Reshaping an antibody Fv against a SnoaL-like protein

The target is a SnoaL-like domain-containing protein from Nocardiaceae, possibly just one domain of it. Every structure and binding effect described here is computed, and nothing has been measured.

Target sequence: MTNTENRVDTEACVERIESVCMAVVARDLEGVLDHFAEDCVFVNGVTGTTVPGKAELVNFLNDIWASFPEYTPRPVAAHLEQTTLGMLFETTVELPATDEKASPDGTKVRWLTSSFFTFDPTSMKIIRDVYYADEAAVEQMINEAGRAG

Starting heavy and light variable domains: VH: QVHLVQSGSELKKPGASVKVSCKASGYTFNVYQLKWVRQAPGQGLEWMGWIVAGKDLPAYAQGFTGRFVFSLDTSVDTAFLEISSLKTEDTGIYYCATTPIYVEDDDDPDLELSEVWGRGTLVTVSS VL: QSVLTQPPSASGTPGQSVNISCSGSSSNIGSDSAYWYQQLPGTAPKLLIYRDNKRPSGVPDRFSGSKSDTSASLAISGLRSEDEADYYCATRDIKGSLWLFGGGTKLTVL

A model of the two together, with the target as the first chain:
């Protein structure tokens, strides 16, 4: 077993990620950023981009919020190894409503997303977040849902 | 630059309704939440709640869950606060606010925070 | 309901320093970041400090923030007459969906 001096509490980590998810739903960018260390690294595994600081996370969130009326990550599985929490999300995405009256609330799709969050054990802030999703599969589901109108 | 332009002062009698507007220029409401804050005369700031773009997803602080309705019209980048069944204690200044964060390019990656407030709308409710 | 407690008033003379305190609890300041707002007479509030100790662009470095345990402090050095205003601390609840304001501190500069 690993030494507890190099570990974080799983419940505390999950609670912090739940708070991040709530801020994402609320489109509270500052509330999201507050859970990350100032020198954090966000790795967008979809684009392969690594940017120091919070800039890539900001770009990621801005793109998501501009594209979708709803983007709701829901944690469904988590595994902690030392200070890194791997988490799987079932993320609900609402497509923009069409001009058609038949779908005033838009169409919802669900996709799997994941992140590996590394925590600073002293501050419990996130120092690294490696994000991944299959955007090609999501675009295909969105195109098929859009045709249903 | 983001600016929030609020509608003008309102004088109402108890029992009436009022609708305050908050129009964005230089930015749209489709990314960040918009917050509403009340300030009664001579009093402190009082959080009312927030709304996000897209499907109307308002959240209201305790004490504002009944007669207060937030809405958005993204076609004209305008947020609304409607207060029904006005009471004299609803007298105050109503502010809208948002917190856009601007990211510099790769040569200067510092995040620039900006919190933008409207000038406020005075609502006076008196007999 | 949670309360952020500020002194109702503070004062200083030009050129001096002043600190404005904000006392909270483990469920607010102790678990989330502190924010500070300046409200000049007859104007909307202006964000002065975010995430405990950071300044937005355009806020002079003579304004500084700090946090210890469940309390936050706003320090204003080199006091000027234009600093006469109401100052509010604020924070989010631990879940990030509610905003909590202090009662405000009226700063007088003489």
């Amino acid at each position: 077993m690993t030494n507890t001096e190099n570990r974080v509490d799983t419940e505390a980590c999950v609670e912090r990620i739940e708070s991040v998810c709530m801020a994402v739903v609320a489109r509270d960018l500052e509330g999201v950023l507050d859970h990350f260390a100032e020198d954090c690294v966000f790795v967008n595994g979809v684009t392969g981009t690594t940017v120091p600081g919070k800039a890539e996370l900001v770009n990621f969130l801005n793109d998501i919020w501009a594209s979708f009326p709803e983007y709701t990550p829901r944690p469904v599985a988590a595994h902690l190894e030392q200070t890194t929490l791997g988490m799987l999300f079932e993320t609900t995405v609402e497509l923009p409503a069409t001009d058609e009256k038949a779908s005033p609330d838009g169409t919802k799709v669900r996709w799997l997303t994941s992140s590996f969050f590394t925590f600073d054990p002293t501050s419990m802030k996130i120092i690294r977040d490696v994000y991944y999703a299959d955007e090609a599969a999501v675009e295909q589901m969105i195109n098929e849902a859009g045709r249903a109108g | 630059q983001v600016h929030l332009v609020q509608s003008g002062s309102e004088l109402k009698k108890p029992g009436a309704s009022v609708k305050v507007s908050c129009k964005a220029s230089g930015y749209t409401f489709n990314v960040y939440q918009l917050k509403w804050v009340r300030q009664a005369p001579g009093q402190g700031l009082e959080w009312m709640g927030w709304i996000v773009a897209g499907k109307d997803l308002p959240a209201y602080a305790q004490g504002f869950t009944g007669r207060f309705v937030f809405s958005l019209d993204t076609s004209v980048d305008t947020a609304f606060l409607e207060i029904s069944s006005l009471k004299t204690e609803d007298t105050g200044i109503y502010y809208c606010a948002t917190t856009p964060i601007y990211v510099e390019d790769d040569d200067d990656p510092d995040l620039e925070l900006s919190e933008v407030w409207g000038r406020g709308t005075l609502v006076t409710v008196s007999s | 309901q949670s309360v952020l407690t500020q002194p109702p008033s503070a004062s200083g003379t030009p050129g001096q320093s002043v600190n404005i305190s904000c006392s909270g609890s483990s469920s607010n300041i102790g678990s989330d970041s502190a924010y500070w707002y300046q409200q000049l007479p007859g104007t909307a509030p202006k964000l002065l400090i975010y995430r405990d100790n950071k300044r937005p662009s355009g806020v002079p470095d003579r304004f500084s923030g700090s946090k210890s345990d469940t309390s936050a402090s706003l320090a204003i050095s080199g006091l000027r007459s234009e600093d006469e205003a109401d100052y509010y601390c604020a924070t989010r609840d631990i879940k990030g969906s509610l905003w909590l304001f202090g009662g405000g501190t009226k700063l007088t500069v003489l």

Numbering runs sequentially along each chain, without an antibody scheme.

The starting Fv sits across several target helices and the short loop formed by Arg27 and Asp28. Heavy Asn30 and Gln33 hydrogen-bond to this loop, while heavy Trp50 and Val52 cover target Ala26. Heavy Val31 and Tyr32 lean against target Trp65. The light chain faces an acidic stretch, where its Arg92 pairs with target Asp28, its Arg51 pairs with Glu30 and Glu38, and its Ser33 and Asp32 lie by Asp34. This design is the first running best.

1. On the matter of light D32Y+S97Y, predicted binding improves greatly. In CDR-L1, Asp32 holds a negative charge near target Asp34. Tyrosine removes that charge, lies against target Gly31, Asp34 and His35, and hydrogen-bonds to Ser19 and His35. In CDR-L3, Ser97 only grazes target Met22, whereas Tyr97 spreads over Met22, Ala26 and Asp28 and hydrogen-bonds to Asp28. A broad ring with a polar tip seems to suit both sites, though their shares cannot be separated. Both changes are carried forward.

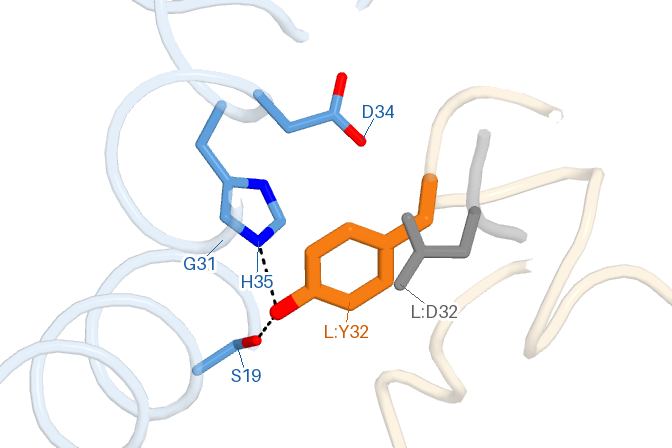
Light D32Y among target Ser19, Gly31, Asp34 and His35, with the old side chain gray, the new one orange and target residues blue. Throughout, dashed lines are the polar contacts of just the one model drawn; the text goes by what most predictions agree on, which may be fewer bonds.

2. Here light Y32K+G96A is examined. Predicted binding is greatly diminished, and the running best stays. Lysine might seem a natural partner for target Asp34, but it gives up the tyrosine's ring and hydroxyl. Gly96 in CDR-L3 only brushes target Met22. The variant cannot be placed reliably, so its new contacts are unknown.

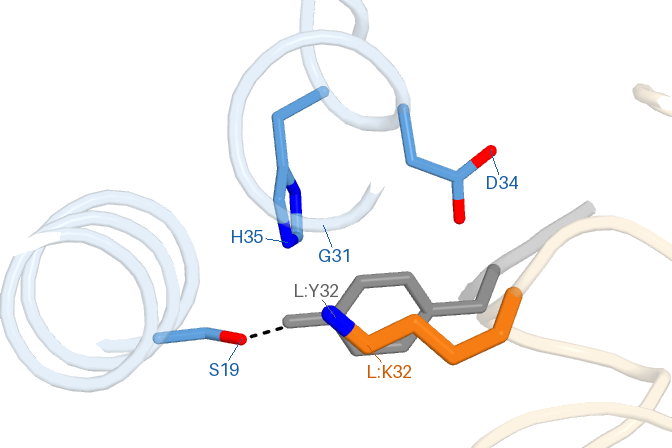
Light Y32K with target Ser19, Gly31, Asp34 and His35.

3. The model suggests that heavy Y32F + light S31A leaves affinity lower than before. Heavy Tyr32 in CDR-H1 hydrogen-bonds to target Asn62 and rests against Trp65. Phenylalanine lacks the hydroxyl and keeps no lasting contact. Light Ser31 bonds to target Arg16 through the backbone, while alanine merely skims Arg16 and His35. Either lost bond could matter, and neither change is kept.

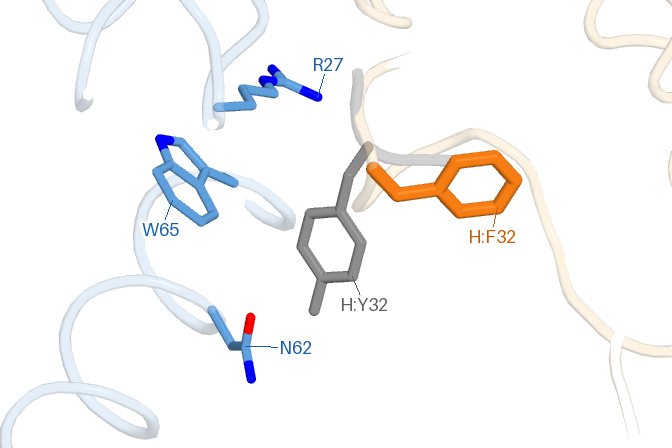
Heavy Y32F with target Arg27, Asn62 and Trp65.

4. The binder with light S31V+R92Y is predicted to be a far weaker hit than the running best. Arg92 in CDR-L3 forms a salt bridge with target Asp28 and lies along Glu30 and Gly31. No dependable pose emerges for the variant. Removing a positive charge from this acidic patch is a plausible cause, but the valine may contribute. Both are dropped.

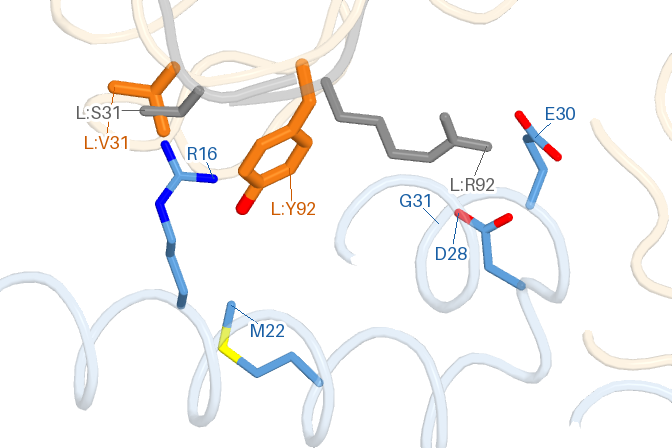
Light S31V+R92Y, laid onto the earlier design's pose, with target Arg16, Met22, Asp28, Glu30 and Gly31.

5. Once light S31Y+S33T is in the sequence, affinity is expected to be lower. Tyr31 reaches target Arg16 and His35 and bonds to Ser19, while Thr33 preserves serine's bonds to Asp34. Light Arg92 also gains a salt bridge to Asp34. However, light Tyr32 loses its bond to His35, and light Ile94 leaves Arg16. The new contacts may come at the expense of better ones, and the running best stands.

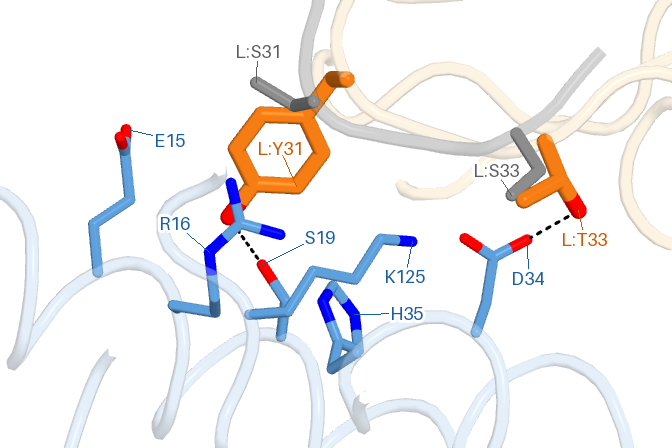
Light S31Y+S33T with target Arg16, Ser19, Asp34 and His35.

6. With light S31D+R51N, predicted binding suffers badly. Asp31 gains a salt bridge to target Arg16, but Asn51 in CDR-L2, shorter and neutral, gives up arginine's bridges to Glu30 and Glu38. Light Ile94 also slips off target Glu15 and Arg16. The new charge pair apparently cannot repay these losses, and the variant is set aside.

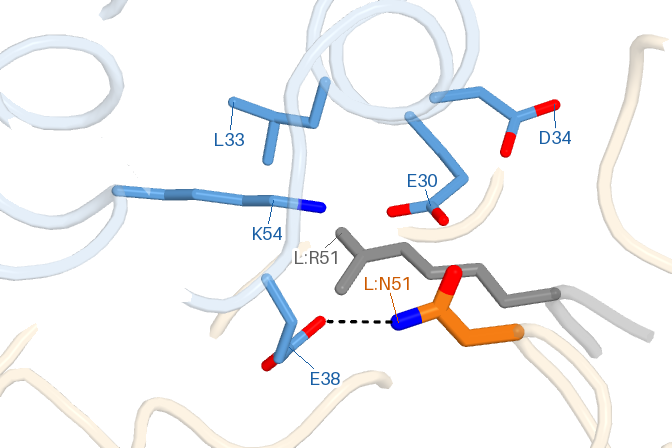
Light R51N with target Glu30, Asp34, Glu38 and Lys54.

7. The next variant carries light R51E+G96L, and predicted binding is sharply diminished. Glu51 pairs with target Lys54 but puts a negative charge beside Glu38, and Leu96 finds no stable partner. Light Lys54 and Arg92 pick up bridges to target Glu38 and Glu30, yet heavy Tyr32 loses Asn62 and Trp65. The disturbance thus reaches both chains, and neither change is kept.

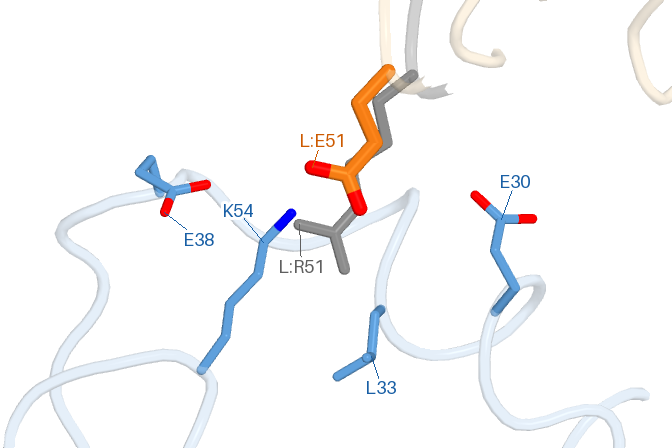
Light R51E with target Glu30, Leu33, Glu38 and Lys54.

8. The model suggests that heavy V52A+L57V leaves affinity higher than before. Both changes shrink CDR-H2 side chains. Ala52 keeps valine's contact with target Arg27 but loses Ala26, and position 57 makes no lasting contact in either form. Heavy Asp110 even comes near the like-charged target Glu38. The contacts do not explain the gain. This variant becomes the running best.

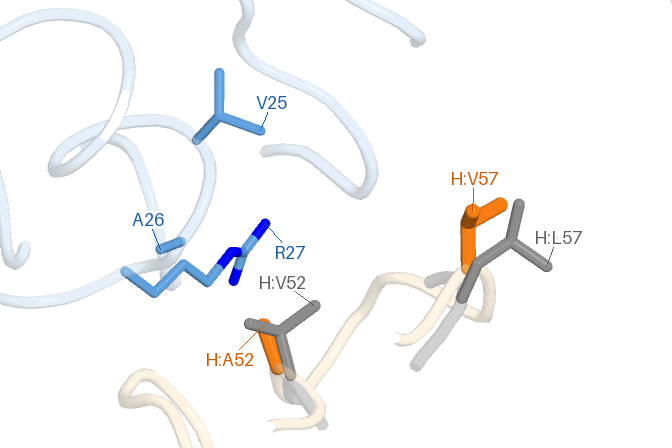
Heavy V52A+L57V with target Val25, Ala26 and Arg27.

9. The binder with light R51V+K95H is modelled as a far weaker hit than the running best, and its placement is uncertain. Lys95 in CDR-L3 has little to lose, only grazing target Glu15. Valine, however, cannot replace the salt bridges of Arg51. Every replacement of this arginine accompanies a large drop, which points to its charge and reach, although it is never changed alone. The variant is dropped.

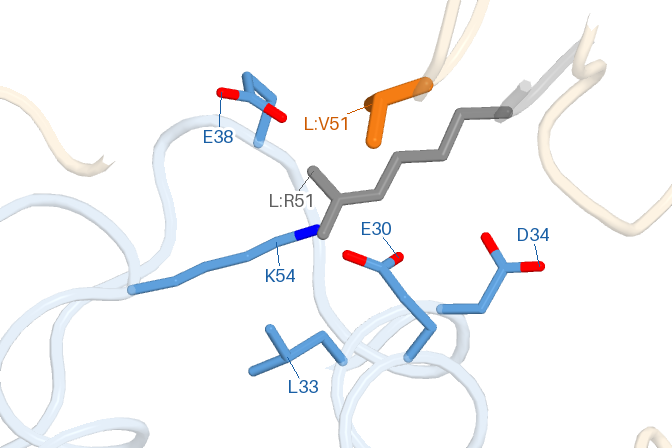
Light R51V with target Glu30, Asp34, Glu38 and Lys54.

10. Once heavy L111M + light S31R is in place, expected affinity is lower. In CDR-H3, methionine settles against target Ala55 and Val58, where leucine makes only glancing contact. Light Arg31, though, brings a positive charge up to target Arg16, and neighboring light Tyr32 loses its hold on Asp34 and His35. Repulsion and this local disruption may outweigh the added packing, so the running best remains.

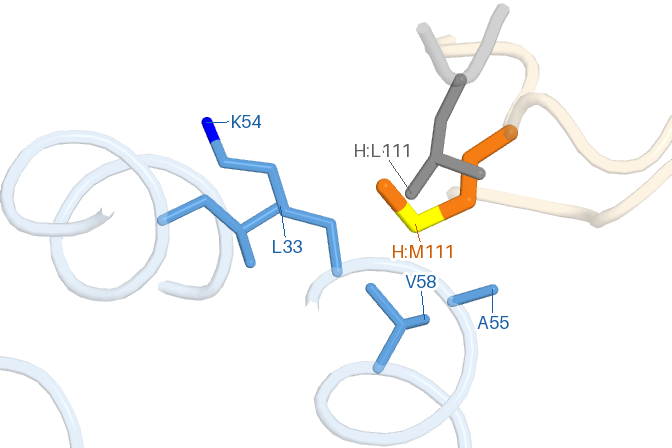
Heavy L111M with target Leu33, Lys54, Ala55 and Val58.

11. On the matter of heavy Y102K + light K54H, predicted binding suffers. CDR-H3 position 102 trades a faint contact with target Leu29 for a faint one with Asn62. Light His54 adds a hydrogen bond to target Glu38 but is much less likely than lysine to be charged. Heavy Val31 also loses target Ala66. No clear cause stands out, and neither change is kept.

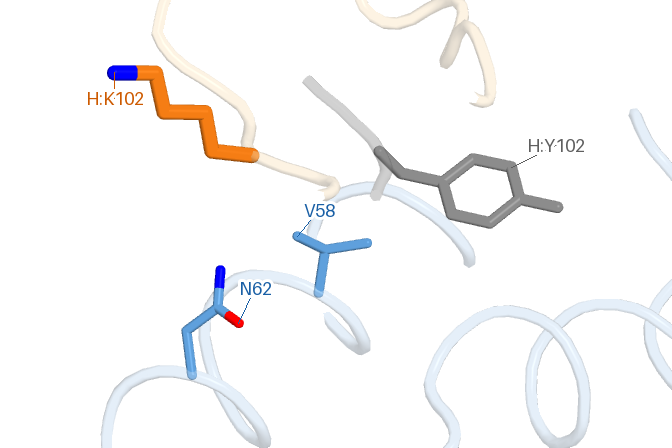
Heavy Y102K, with the old binder laid onto the new pose, beside target Val58 and Asn62.

12. Here heavy G54L+K55D is examined. Predicted binding falls steeply. Both CDR-H2 residues begin at the fringe of target Pro69. Leu54 makes fuller contact with it, while Asp55 holds on to nothing. The contacts hardly account for the drop, but the loop may need glycine's flexibility, or the acidic target may disfavor the charge reversal. The running best stays.

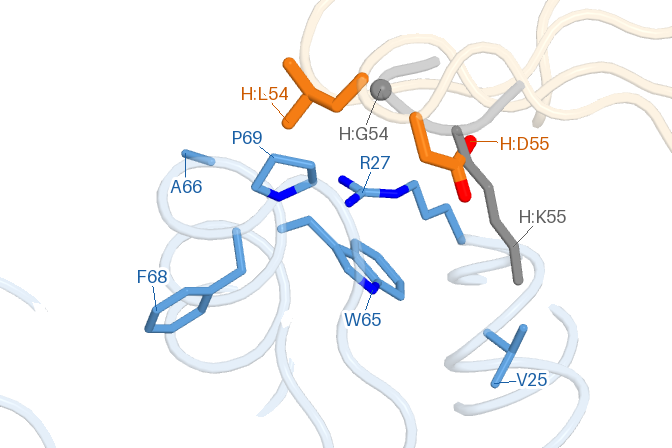
Heavy G54L+K55D with target Arg27, Trp65, Ala66 and Pro69.

13. The model suggests that light S33T+G96L leaves affinity far lower than before. Thr33 again preserves the bonds to target Asp34. Leu96 gains no partner, and adjacent light Tyr97 loses its packing against target Asp28. Each variant replacing Gly96 fares much worse, so CDR-L3 may need glycine to position Tyr97, though threonine is not cleared of blame. Both are discarded.

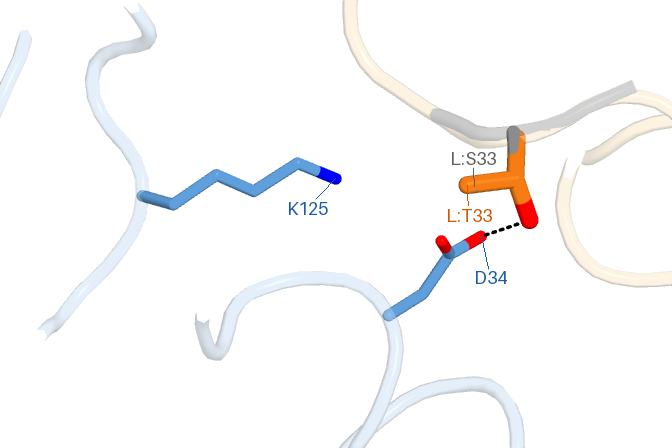
Light S33T with target Asp34 and Lys125.

14. The binder with heavy L111N+L113V + light G30W is predicted to be a stronger hit than the running best. Light Gly30 barely reaches target Arg16, whereas the large tryptophan extends to Ser123 and Met124. In CDR-H3, Val113 meets target Glu30, which leucine does not, and Asn111 makes no lasting contact. Heavy Asp107 gains a hydrogen bond to target Asn59, and light Ser31 now bonds to Arg16 through its side chain. Against this, light Tyr35 loses Glu30 and heavy Asp56 nears the acidic Glu70. The wider footprint may explain the gain, but no single change can be credited. All three are carried forward.

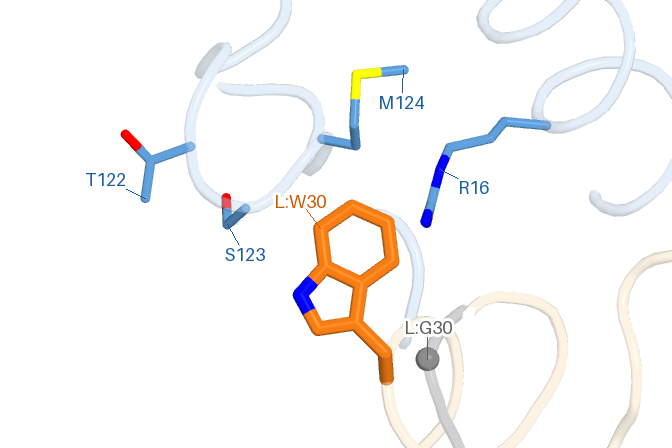
Light G30W with target Arg16, Thr122, Ser123 and Met124.

15. Once heavy V31S+T99E is in the sequence, affinity is expected to be far lower. Ser31 loosens valine's contact with target Trp65. Thr99 in CDR-H3 hydrogen-bonds to target Asp28, and glutamate replaces that bond with a like-charge encounter. Heavy Tyr102 shifts from Val58 to Glu30, heavy Asp107 and Val113 lose their partners, and light Tyr35 regains its bond to Glu30. The running best stands.

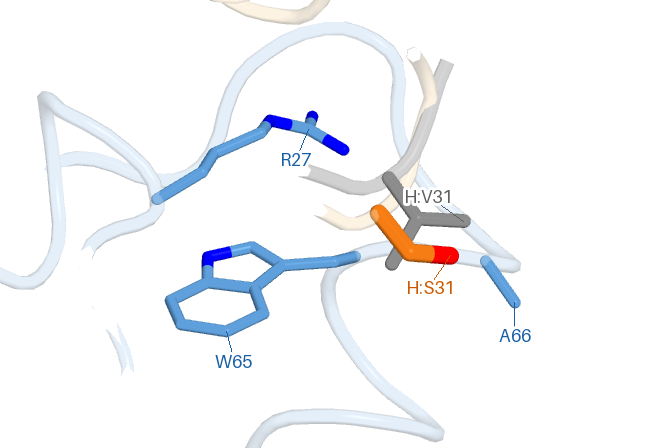
Heavy V31S with target Arg27, Trp65 and Ala66.

16. With heavy T28N+V31S, predicted binding is essentially unaffected. CDR-H1 position 28 has no lasting contact before or after. Ser31 again only skims target Trp65, and heavy Asp107 loses its bond to Asn59. Since V31S is tolerated here, T99E is the likelier cause of the previous drop. The running best is retained.

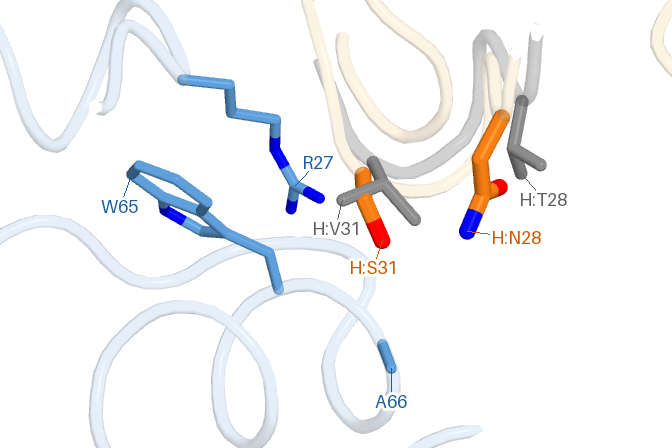
Heavy T28N+V31S with target Arg27, Trp65 and Ala66.

The best design overall is variant 14, with heavy V52A+L57V+L111N+L113V and light G30W+D32Y+S97Y. It is predicted to bind far better than the start, and its interface is modelled with confidence.

Final sequences: VH: QVHLVQSGSELKKPGASVKVSCKASGYTFNVYQLKWVRQAPGQGLEWMGWIAAGKDVPAYAQGFTGRFVFSLDTSVDTAFLEISSLKTEDTGIYYCATTPIYVEDDDDPDNEVSEVWGRGTLVTVSS VL: QSVLTQPPSASGTPGQSVNISCSGSSSNIWSYSAYWYQQLPGTAPKLLIYRDNKRPSGVPDRFSGSKSDTSASLAISGLRSEDEADYYCATRDIKGYLWLFGGGTKLTVL

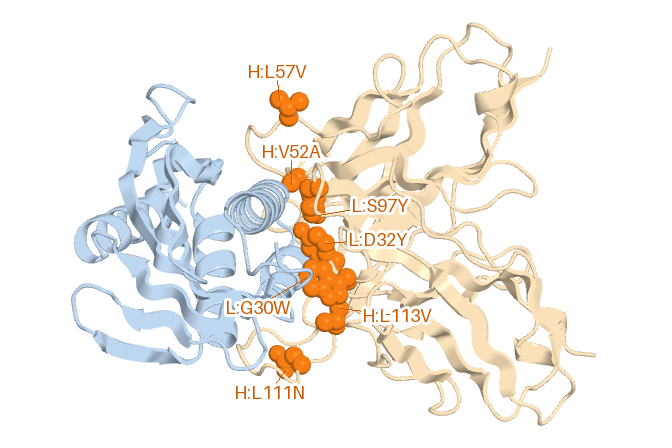
The whole final complex, with the target pale blue, the binder pale orange and side chains that differ from the start as orange spheres.

Against this target, the predictions favor positive or neutral polar partners for the acidic stretch. Light Arg51 pairs with target Glu30, light Arg92 bridges Asp28 and Asp34, heavy Thr99 bonds to Asp28, and light Ser33 bonds to Asp34. They also favor tyrosines that both pack and hydrogen-bond: light Tyr32 by target Ser19 and His35, light Tyr97 across Met22 to Asp28, and heavy Tyr32 at Asn62 and Trp65. The best design also has a large aromatic at light 30, reaching target Met124, and smaller side chains at heavy 52, 57 and 113, although these arrive in groups.

The predictions disfavor acids near target Asp28, Asp34 or Glu38, a positive charge facing Arg16, and loss of either light-chain arginine. Light Ser31, light Gly96 and the heavy Gly54 and Lys55 pair appear safest left alone. Since every variant combines changes, these preferences remain inferences, and a new contact is best judged alongside the ones it displaces.